Nanobody mutations against a Rhizobium PTS EIIA domain

The target was the PTS EIIA type-2 domain-containing protein from an unclassified Rhizobium: MLLSDCLPLENVVVNLSASSKRELIGKLTDVAARKTGADAAAILKAITTREELGSTGVGNGVAMPHAAVAGLDASFCMFVRLPKPVEFEAVDDVPVDLVVLVLTPAISQGQNLNVLSCAARRLRDCNVLSAVRTARSAEEVFLVLTNEQVS

Starting nanobody, numbered sequentially along the chain: DVQLVESGGGLVQAGGSLRLSCAASGFTIDDYDMYWGRQAPGKGREWVSGINVLFDTAAYASSVKGRFTISRDNAKNTLYLQMNNLKPEDTALYYCVKAEEIIFFARNLDNAFPYWGQGTQVTVSS

Co-folded model of the target and the binder:
């Protein structure tokens, strides 16, 4: 599975800002609800409940919040670059400026592994992180993320 | 079946080194966050070190930082703990832990249930 299989250009967001983890999760929820048509309260509860088990701030300024959501019809993947990093209780204590949100239908619980692993393989490349952080538009971010070479 | 088998423990003098291994089966270790914990005689379980699956980001308890190094070999499906400059207070049963979810890095082992090994004894003499 390539990241281009699950991340469309319209789900790359570069104009979202937040001053706290709570505000960030709220804004991610609102954007996801608008893009999926799913209930915002259900999305918020699912993300918050998952995050309470342990932070999805995986290091190097990256967070990968994910949850199964009741009422969601199809898997949803969204990439967000924040103009200012947000404290996220990440494993390495580095504030987060890059977010991959993955929502899956409740009946497909466990299907988010492929999407998360795909995004992680892309985002552990320091050249990709640098290019994403210096990109000037959502289109440039999308092209960097989806310019994958199959080896 | 998830199985975790620790080895490499033993008796060592203070200042010495040991390398612990945790052979995993029933899952692929590069799909999950992995931890080392320990339990000294008469004490509760203590988080020692963890490694994040997605970025290989390592974290350590303050009592071992700078002396211990967590690593893994994905080809052998094995987690390691290199322990240097060992002290008598490092004497414990050491065990590896598999997280419940693929991204579940928490510094409290109570959230890492239910997959952990039987452990390997490390004894550091003064």
């Amino acid at each position: 599975m390539l990241l281009s299989d699950c991340l469309p250009l319209e789900n790359v967001v570069v104009n979202l800002s937040a001053s706290s983890k709570r505000e960030l999760i709220g804004k991610l929820t609102d954007v996801a609800a608008r893009k999926t048509g799913a209930d915002a309260a259900a999305i918020l509860k699912a993300i918050t409940t998952r995050e309470e088990l342990g932070s999805t701030g995986v290091g190097n300024g990256v967070a990968m919040p994910h949850a199964a959501v009741a009422g969601l019809d199809a898997s949803f993947c969204m990439f967000v670059r924040l103009p200012k990093p947000v404290e996220f209780e990440a494993v390495d204590d580095v504030p987060v400026d890059l977010v991959v949100l993955v929502l899956t239908p409740a009946i497909s619980q466990g299907q988010n592994l492929n999407v998360l692993s795909c995004a992680a393989r892309r985002l552990r490349d320091c050249n990709v992180l640098s290019a994403v952080r210096t990109a000037r538009s959502a289109e440039e971010v999308f092209l960097v993320l989806t310019n994958e070479q199959v080896s | 079946d998830v199985q975790l088998v620790e080895s490499g423990g033993g008796l060592v003098q203070a200042g010495g080194s040991l390398r612990l291994s945790c052979a995993a089966s029933g899952f692929t270790i590069d799909d999950y966050d992995m931890y080392w914990g320990r339990q000294a005689p008469g004490k509760g379980r203590e988080w020692v070190s963890g490694i994040n699956v997605l970025f290989d980001t390592a974290a350590y308890a303050s009592s071992v930082k700078g002396r211990f190094t967590i690593s893994r070999d994905n080809a052998k499906n094995t987690l390691y703990l290199q322990m240097n400059n060992l002290k008598p207070e490092d004497t414990a049963l050491y065990y590896c832990v598999k997280a419940e979810e693929i991204i579940f890095f928490a510094r409290n082992l109570d959230n890492a249930f239910p997959y952990w090994g039987q452990g390997t004894q490390v004894t550091v003499s003064s």

Nothing here was measured: all structures were predicted, and each effect on binding was judged from how a model rated the interface.

Design 1 made L54T/F55Y in the binder's CDR2. The starting nanobody, the running best at that point, could not be placed reliably on the target, so its residues had no known contacts. Computed binding went down. The variant had no dependable position either, leaving the cost of these more polar side chains unexplained.

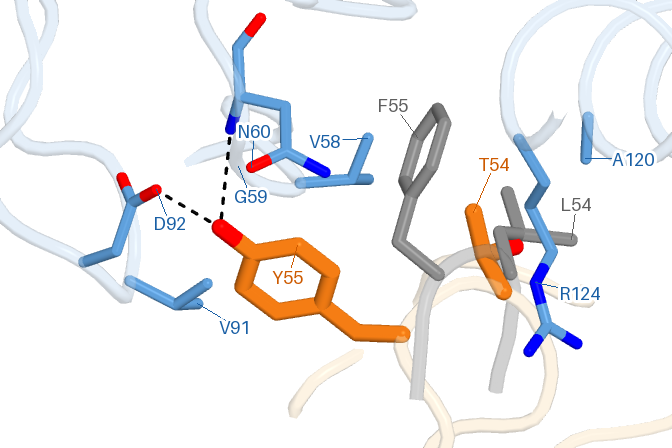
Binder mutations L54T/F55Y near target V58, N60 and R124, with old side chains gray, new ones orange and target residues blue. The close-ups each come from a single predicted structure, whose polar contacts are dashed; the discussion ignores those that don't recur across predictions.

Design 2 combined L54N/F55Y in the starting CDR2 with I103Y in CDR3, all at positions without established partners. By the model, it was less likely to bind. Its placement remained uncertain, and no one mutation could be blamed.

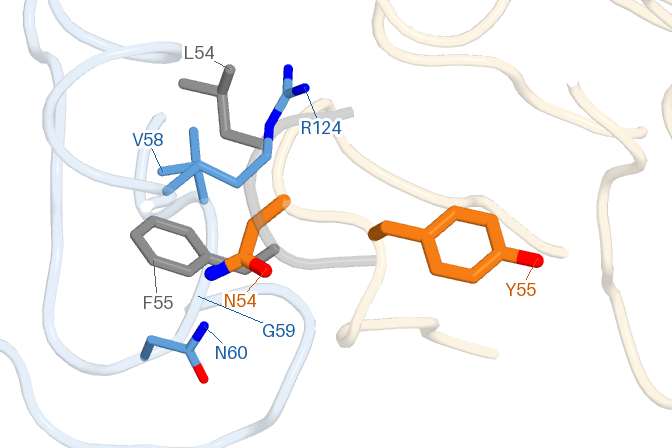
Binder mutations L54N/F55Y in superposed models, with target V58, G59, N60 and R124.

Design 3 carried I103Q/F104D, replacing two hydrophobic CDR3 residues whose contacts were unknown. The modelled interaction got weaker. No clear binding mode emerged, though an amide and an acid would generally be harder to bury than the originals.

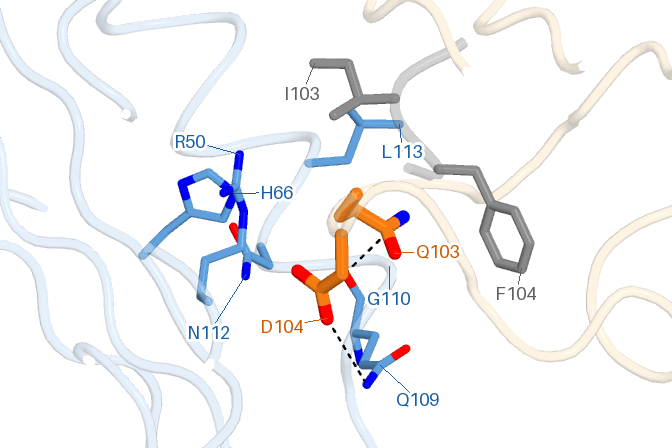
Binder mutations I103Q/F104D in superposed models, with target R50, H66 and L113.

Design 4 introduced N52Q in CDR2 and E101Y/F105H in CDR3, again with no contacts to go on. It was predicted to bind more weakly than the start. The model still could not settle on an orientation, so the structure offered no reason.

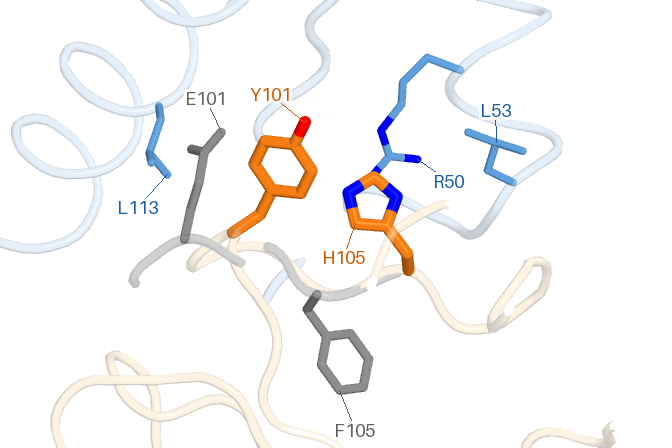
Binder mutations E101Y/F105H in superposed models, with target R50, L53 and L113.

Design 5 paired L54G in CDR2 with I103Y in CDR3, neither original residue having a known partner. Computed binding fell, and the position on the target stayed unresolved. Glycine removes a side chain and loosens the backbone, but its effect could not be separated from the tyrosine's.

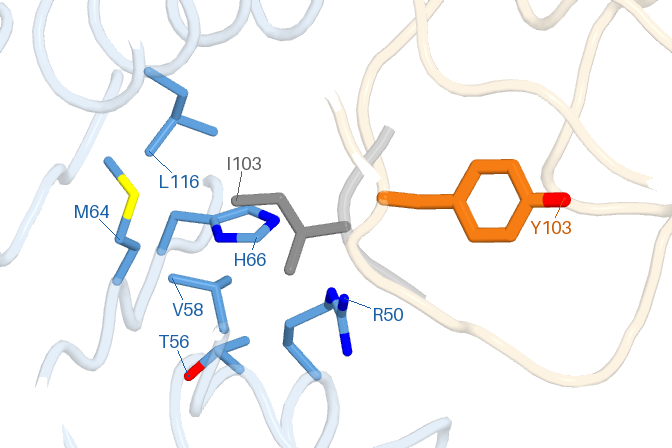
Binder mutation I103Y near target R50, M64, H66 and L116.

Design 6 made N52T/F55Y, at two CDR2 positions with no defined contacts in the start. Predicted binding was about the same, and the start remained the running best. This variant did take up a definite position. Binder T52 rested against target V91, while binder Y55 lay among target V58, G59, N60, V62 and L129 and hydrogen bonded to the backbone of L123. Well-defined contacts evidently did not guarantee a gain.

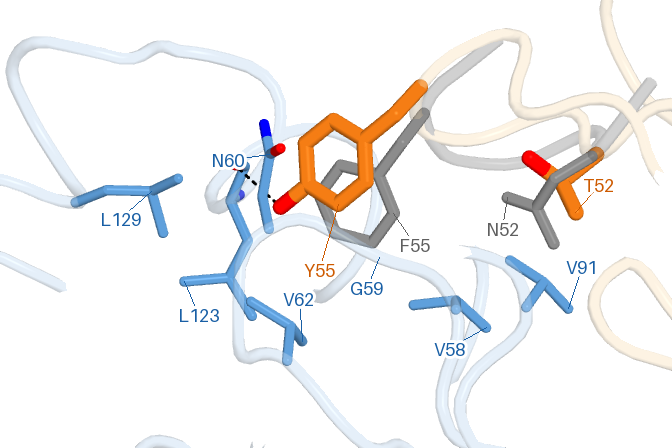
Binder mutations N52T/F55Y with target V58, V62, V91, L123 and L129.

Design 7 changed the starting CDR2 with D56R/T57N, where neither old residue had an assignable contact. It was predicted to bind more tightly and became the running best. Binder N57 hydrogen bonded to the backbone of target V58, which may have helped fix the loop in place. Binder R56 sat close to target R124, a normally unfavorable pairing of positive charges, so the gain was not evidence that arginine suited that spot.

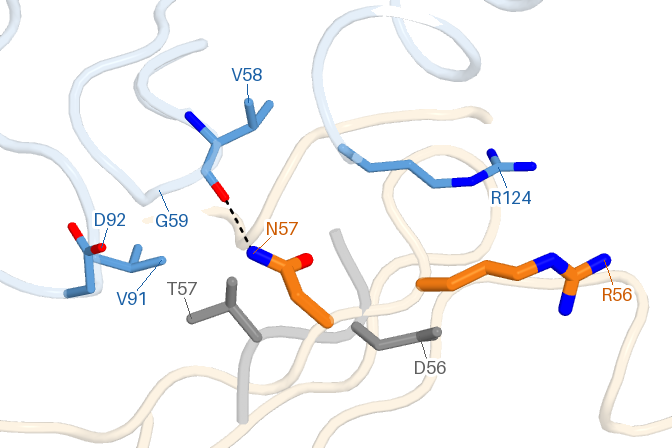
Binder mutations D56R/T57N near target V58, G59, D92 and R124.

Design 8 added L54Q/F105Y. In the running best, L54 of CDR2 lay against L116 and S117 on a target helix and made a backbone hydrogen bond to target R124, while F105 of CDR3 touched target V91. The modelled interaction weakened, and the mutations were dropped. The binder no longer had a reliable position, possibly because both changes brought polar groups into largely hydrophobic contacts.

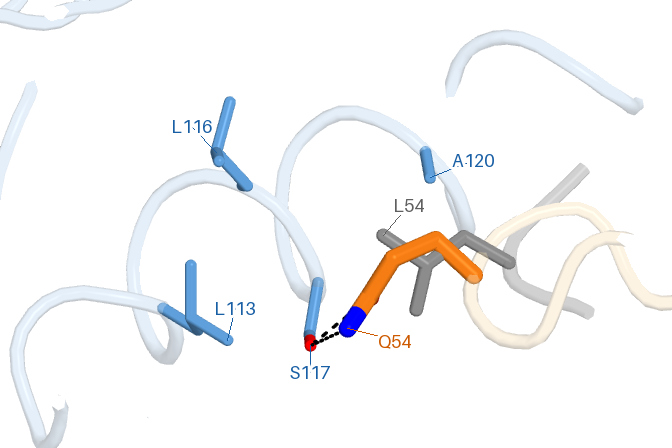
Binder mutation L54Q beside target L113, L116, S117 and A120.

Design 9 made I103L/F104L/N111R in CDR3. Binder I103 had a backbone hydrogen bond to target R50, while F104 and N111 only grazed target R50 and E52, respectively. Computed binding went up, and this became the running best. Binder L103 kept the backbone bond. Binder L104 made its own to R50 and nestled against target V58, M64 and H66, and binder R111 formed a salt bridge with target E52 and leaned on L53. Elsewhere, binder L54 reached target A120, binder A106 met target L53, and binder K65 paired with target D93. Leucine may have fitted at 104 better than the larger ring, but the three mutations shared the credit.

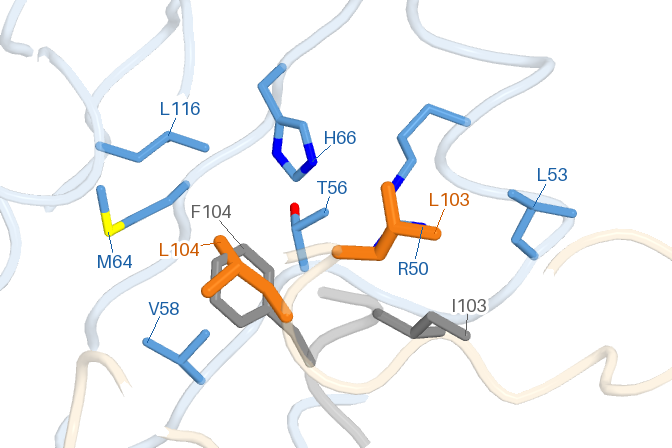
Binder mutations I103L/F104L with target R50, V58, M64 and H66.

Design 10 tried L54Y/F55L in CDR2 with L104H in CDR3. Binder L54 had lain along target L116, S117 and A120, F55 had contacted target V58, M64, A120, L123 and R124, and L104 had covered target V58, M64 and H66. By the model, the variant was far less likely to bind, so design 9 stood. No dependable binding mode survived. Changing the size or polarity of three side chains at once probably spoiled the fit to this hydrophobic surface.

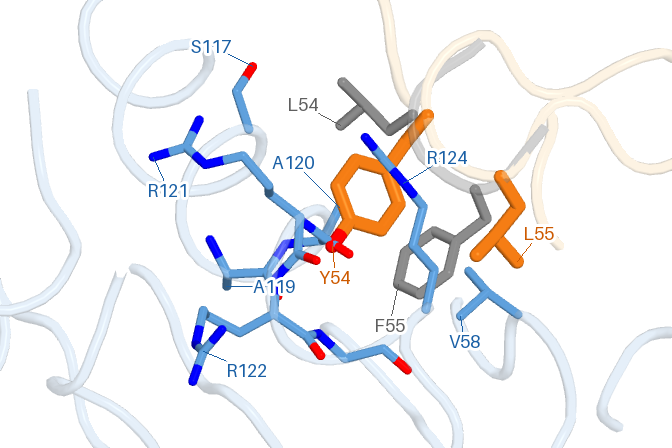
Binder mutations L54Y/F55L in superposed models, with target V58, S117, A120, L123 and R124.

Design 11 introduced L54K/N57R in CDR2 and A112K in CDR3. Binder L54 had sat on the target helix around L116, N57 had bonded to the backbone of target V58, and A112 had brushed target L53. Computed binding dropped sharply, and the variant was set aside. The model could no longer place it with confidence. Added positive charge near target R124, or loss of the leucine and asparagine contacts, could have been responsible.

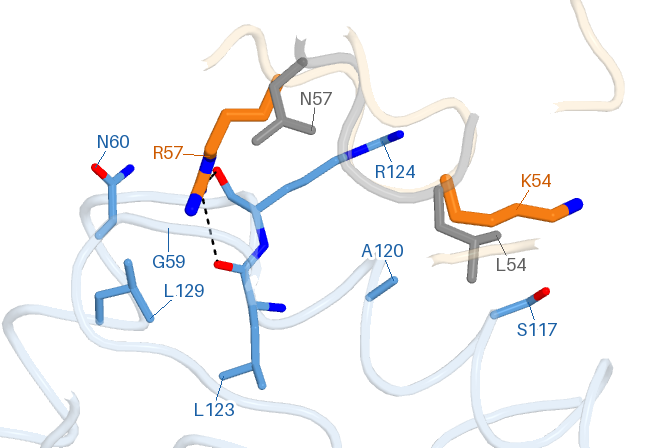
Binder mutations L54K/N57R near target N60, S117, A120 and R124.

Design 12 made L54Y/L104D, replacing the CDR2 leucine on target L116, S117 and A120 and the CDR3 leucine on target V58, M64 and H66. It was predicted to bind much more weakly than design 9, which remained the running best. Its orientation became uncertain. Tyrosine may have been too bulky against the helix, and aspartate would be costly to bury beside valine and methionine.

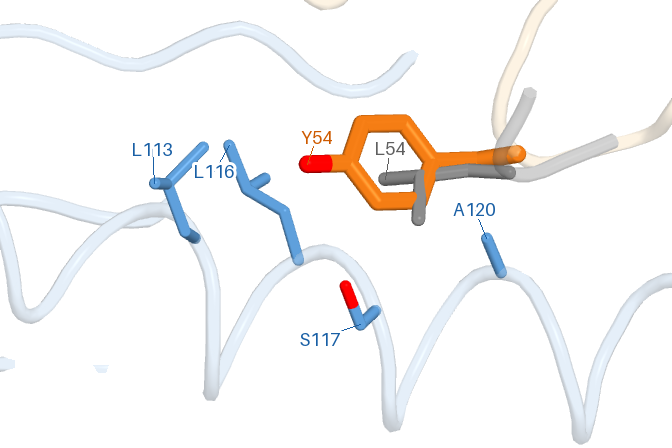
Binder mutation L54Y beside target L113, L116, S117 and A120.

Design 13 carried E100Q/F113R, at two CDR3 positions with no consistent contact with the target. The modelled interaction got stronger, making this the running best. Neither new residue engaged the target steadily, so contacts did not explain the gain. An indirect effect of loop shape or the more positive net charge was possible.

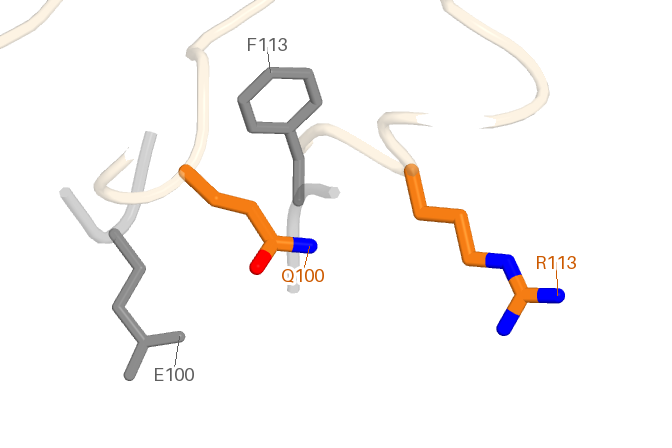
Binder mutations E100Q/F113R, with no target residue close enough to be drawn.

Design 14 added I29L/D31E in CDR1 and P114V in CDR3, none of which replaced a steady contact. The model judged it more likely to bind, and it took over as the running best. The new residues also lacked stable partners, but binder I102 gained a backbone hydrogen bond to target H66 and contact with target L116. Removing the proline might have let CDR3 settle differently, although the CDR1 changes could also have contributed.

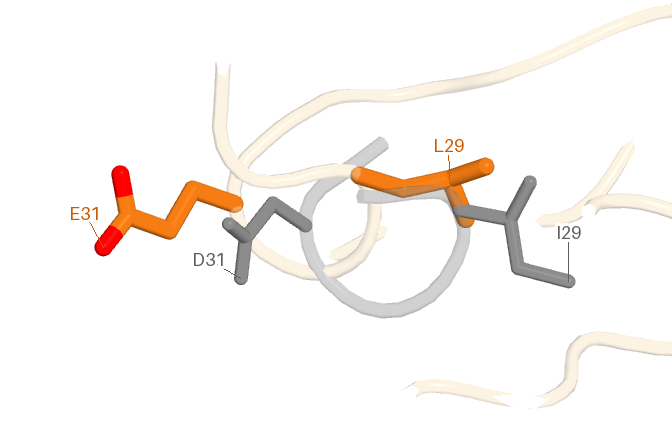
Binder mutations I29L/D31E, with no target residue near enough to show.

Design 15 made I102E/R107L/R111K in CDR3. Binder I102 had bonded through its backbone to target H66 and lain against target L113 and L116. Binder R107 had shared a backbone-to-backbone hydrogen bond with target L53, which R111 by then only skimmed. Computed binding fell steeply, and design 14 was kept. Binder E102 retained only the L113 contact, L107 made only glancing contact with target L53 and G54, and K111 did likewise with E52 and L53. Binder A106 also lost target L53, and a regained salt bridge between binder K65 and target D93 did not compensate. A charge beside two leucines and the loss of two backbone anchors probably loosened the loop.

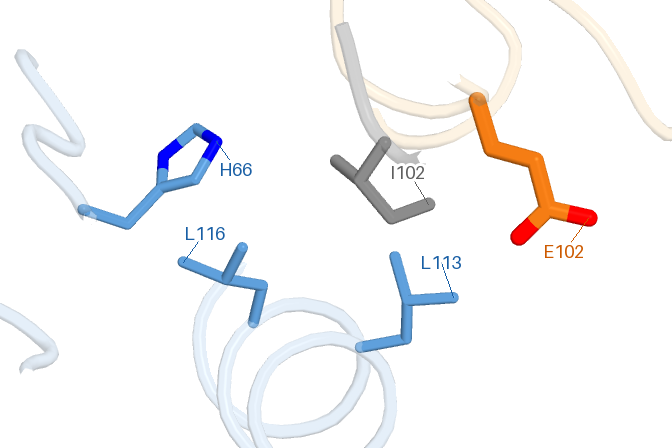
Binder mutation I102E with target H66, L113 and L116.

Design 16 combined F55L in CDR2 with L103I, which restored the starting CDR3 residue. Binder F55 had been surrounded by target V58, V62, M64, A120 and L123, and L103 had made a backbone bond to target R50. The modelled interaction got much weaker, and neither mutation was kept. Binder I103 preserved that bond, but L55 reached only target V58 and A120. The smaller side chain likely left the pocket underfilled, though a cost from isoleucine could not be excluded.

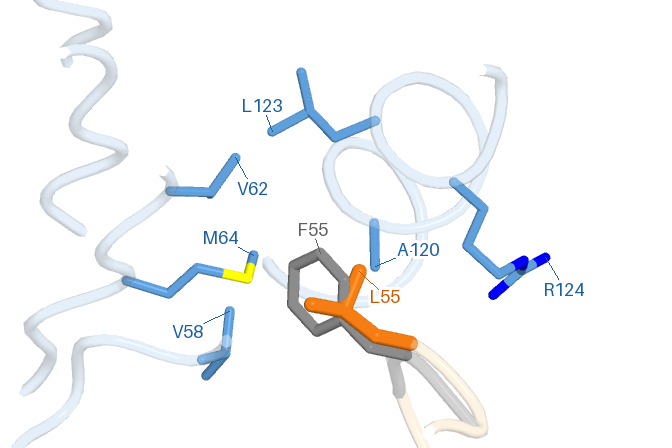
Binder mutation F55L with target V58, V62, M64, A120, L123 and R124.

Design 14 was the best overall, carrying I29L/D31E/D56R/T57N/E100Q/I103L/F104L/N111R/F113R/P114V. It had a confidently modelled interface and was predicted to bind far more tightly than the start.

Its sequence was: DVQLVESGGGLVQAGGSLRLSCAASGFTLDEYDMYWGRQAPGKGREWVSGINVLFRNAAYASSVKGRFTISRDNAKNTLYLQMNNLKPEDTALYYCVKAQEILLFARNLDRARVYWGQGTQVTVSS

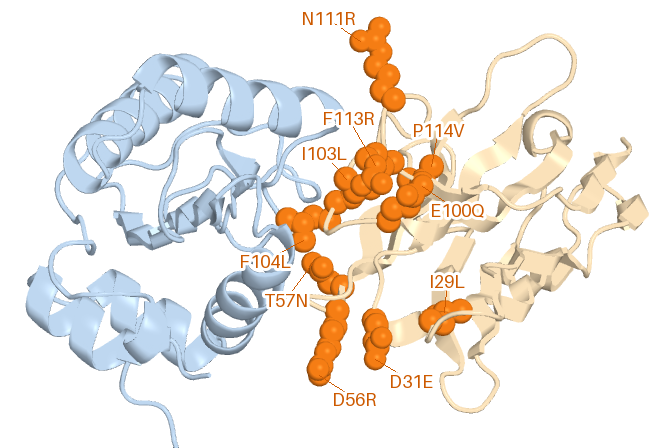
The final complex, with the target pale blue, the binder pale orange and side chains that differ from the start as orange spheres.

Against this target, the predictions favored hydrophobic side chains of the right size on both CDR2 and CDR3. In CDR2, that meant leucine at 54 against target L116 and S117, and phenylalanine at 55 in the pocket of target V58, V62, M64, A120 and L123. In CDR3, it meant isoleucine at 102 against target L113 and L116, leucine at 104 against target T56, V58 and H66, and phenylalanine at 105 against target V58 and V91. Small alanines at binder 59 and 106 met target V91 and L53, respectively.

The favored design also relied on hydrogen bonds involving backbone atoms: binder L54 to target R124, N57 to target V58, I102 to target H66, L103 to target R50, and R107 and N108 to target L53. Salt bridges appeared less important, since the one from binder R111 faded as the designs improved. Positions outside the interface were worth varying too.

The predictions argued against replacing L54, shrinking F55 to leucine, or putting polar or charged residues at binder 102 and 104. Tyrosine at 55 brought no gain. Every design changed several residues together, so these preferences were inferred from combinations, with the most repeated evidence for keeping L54.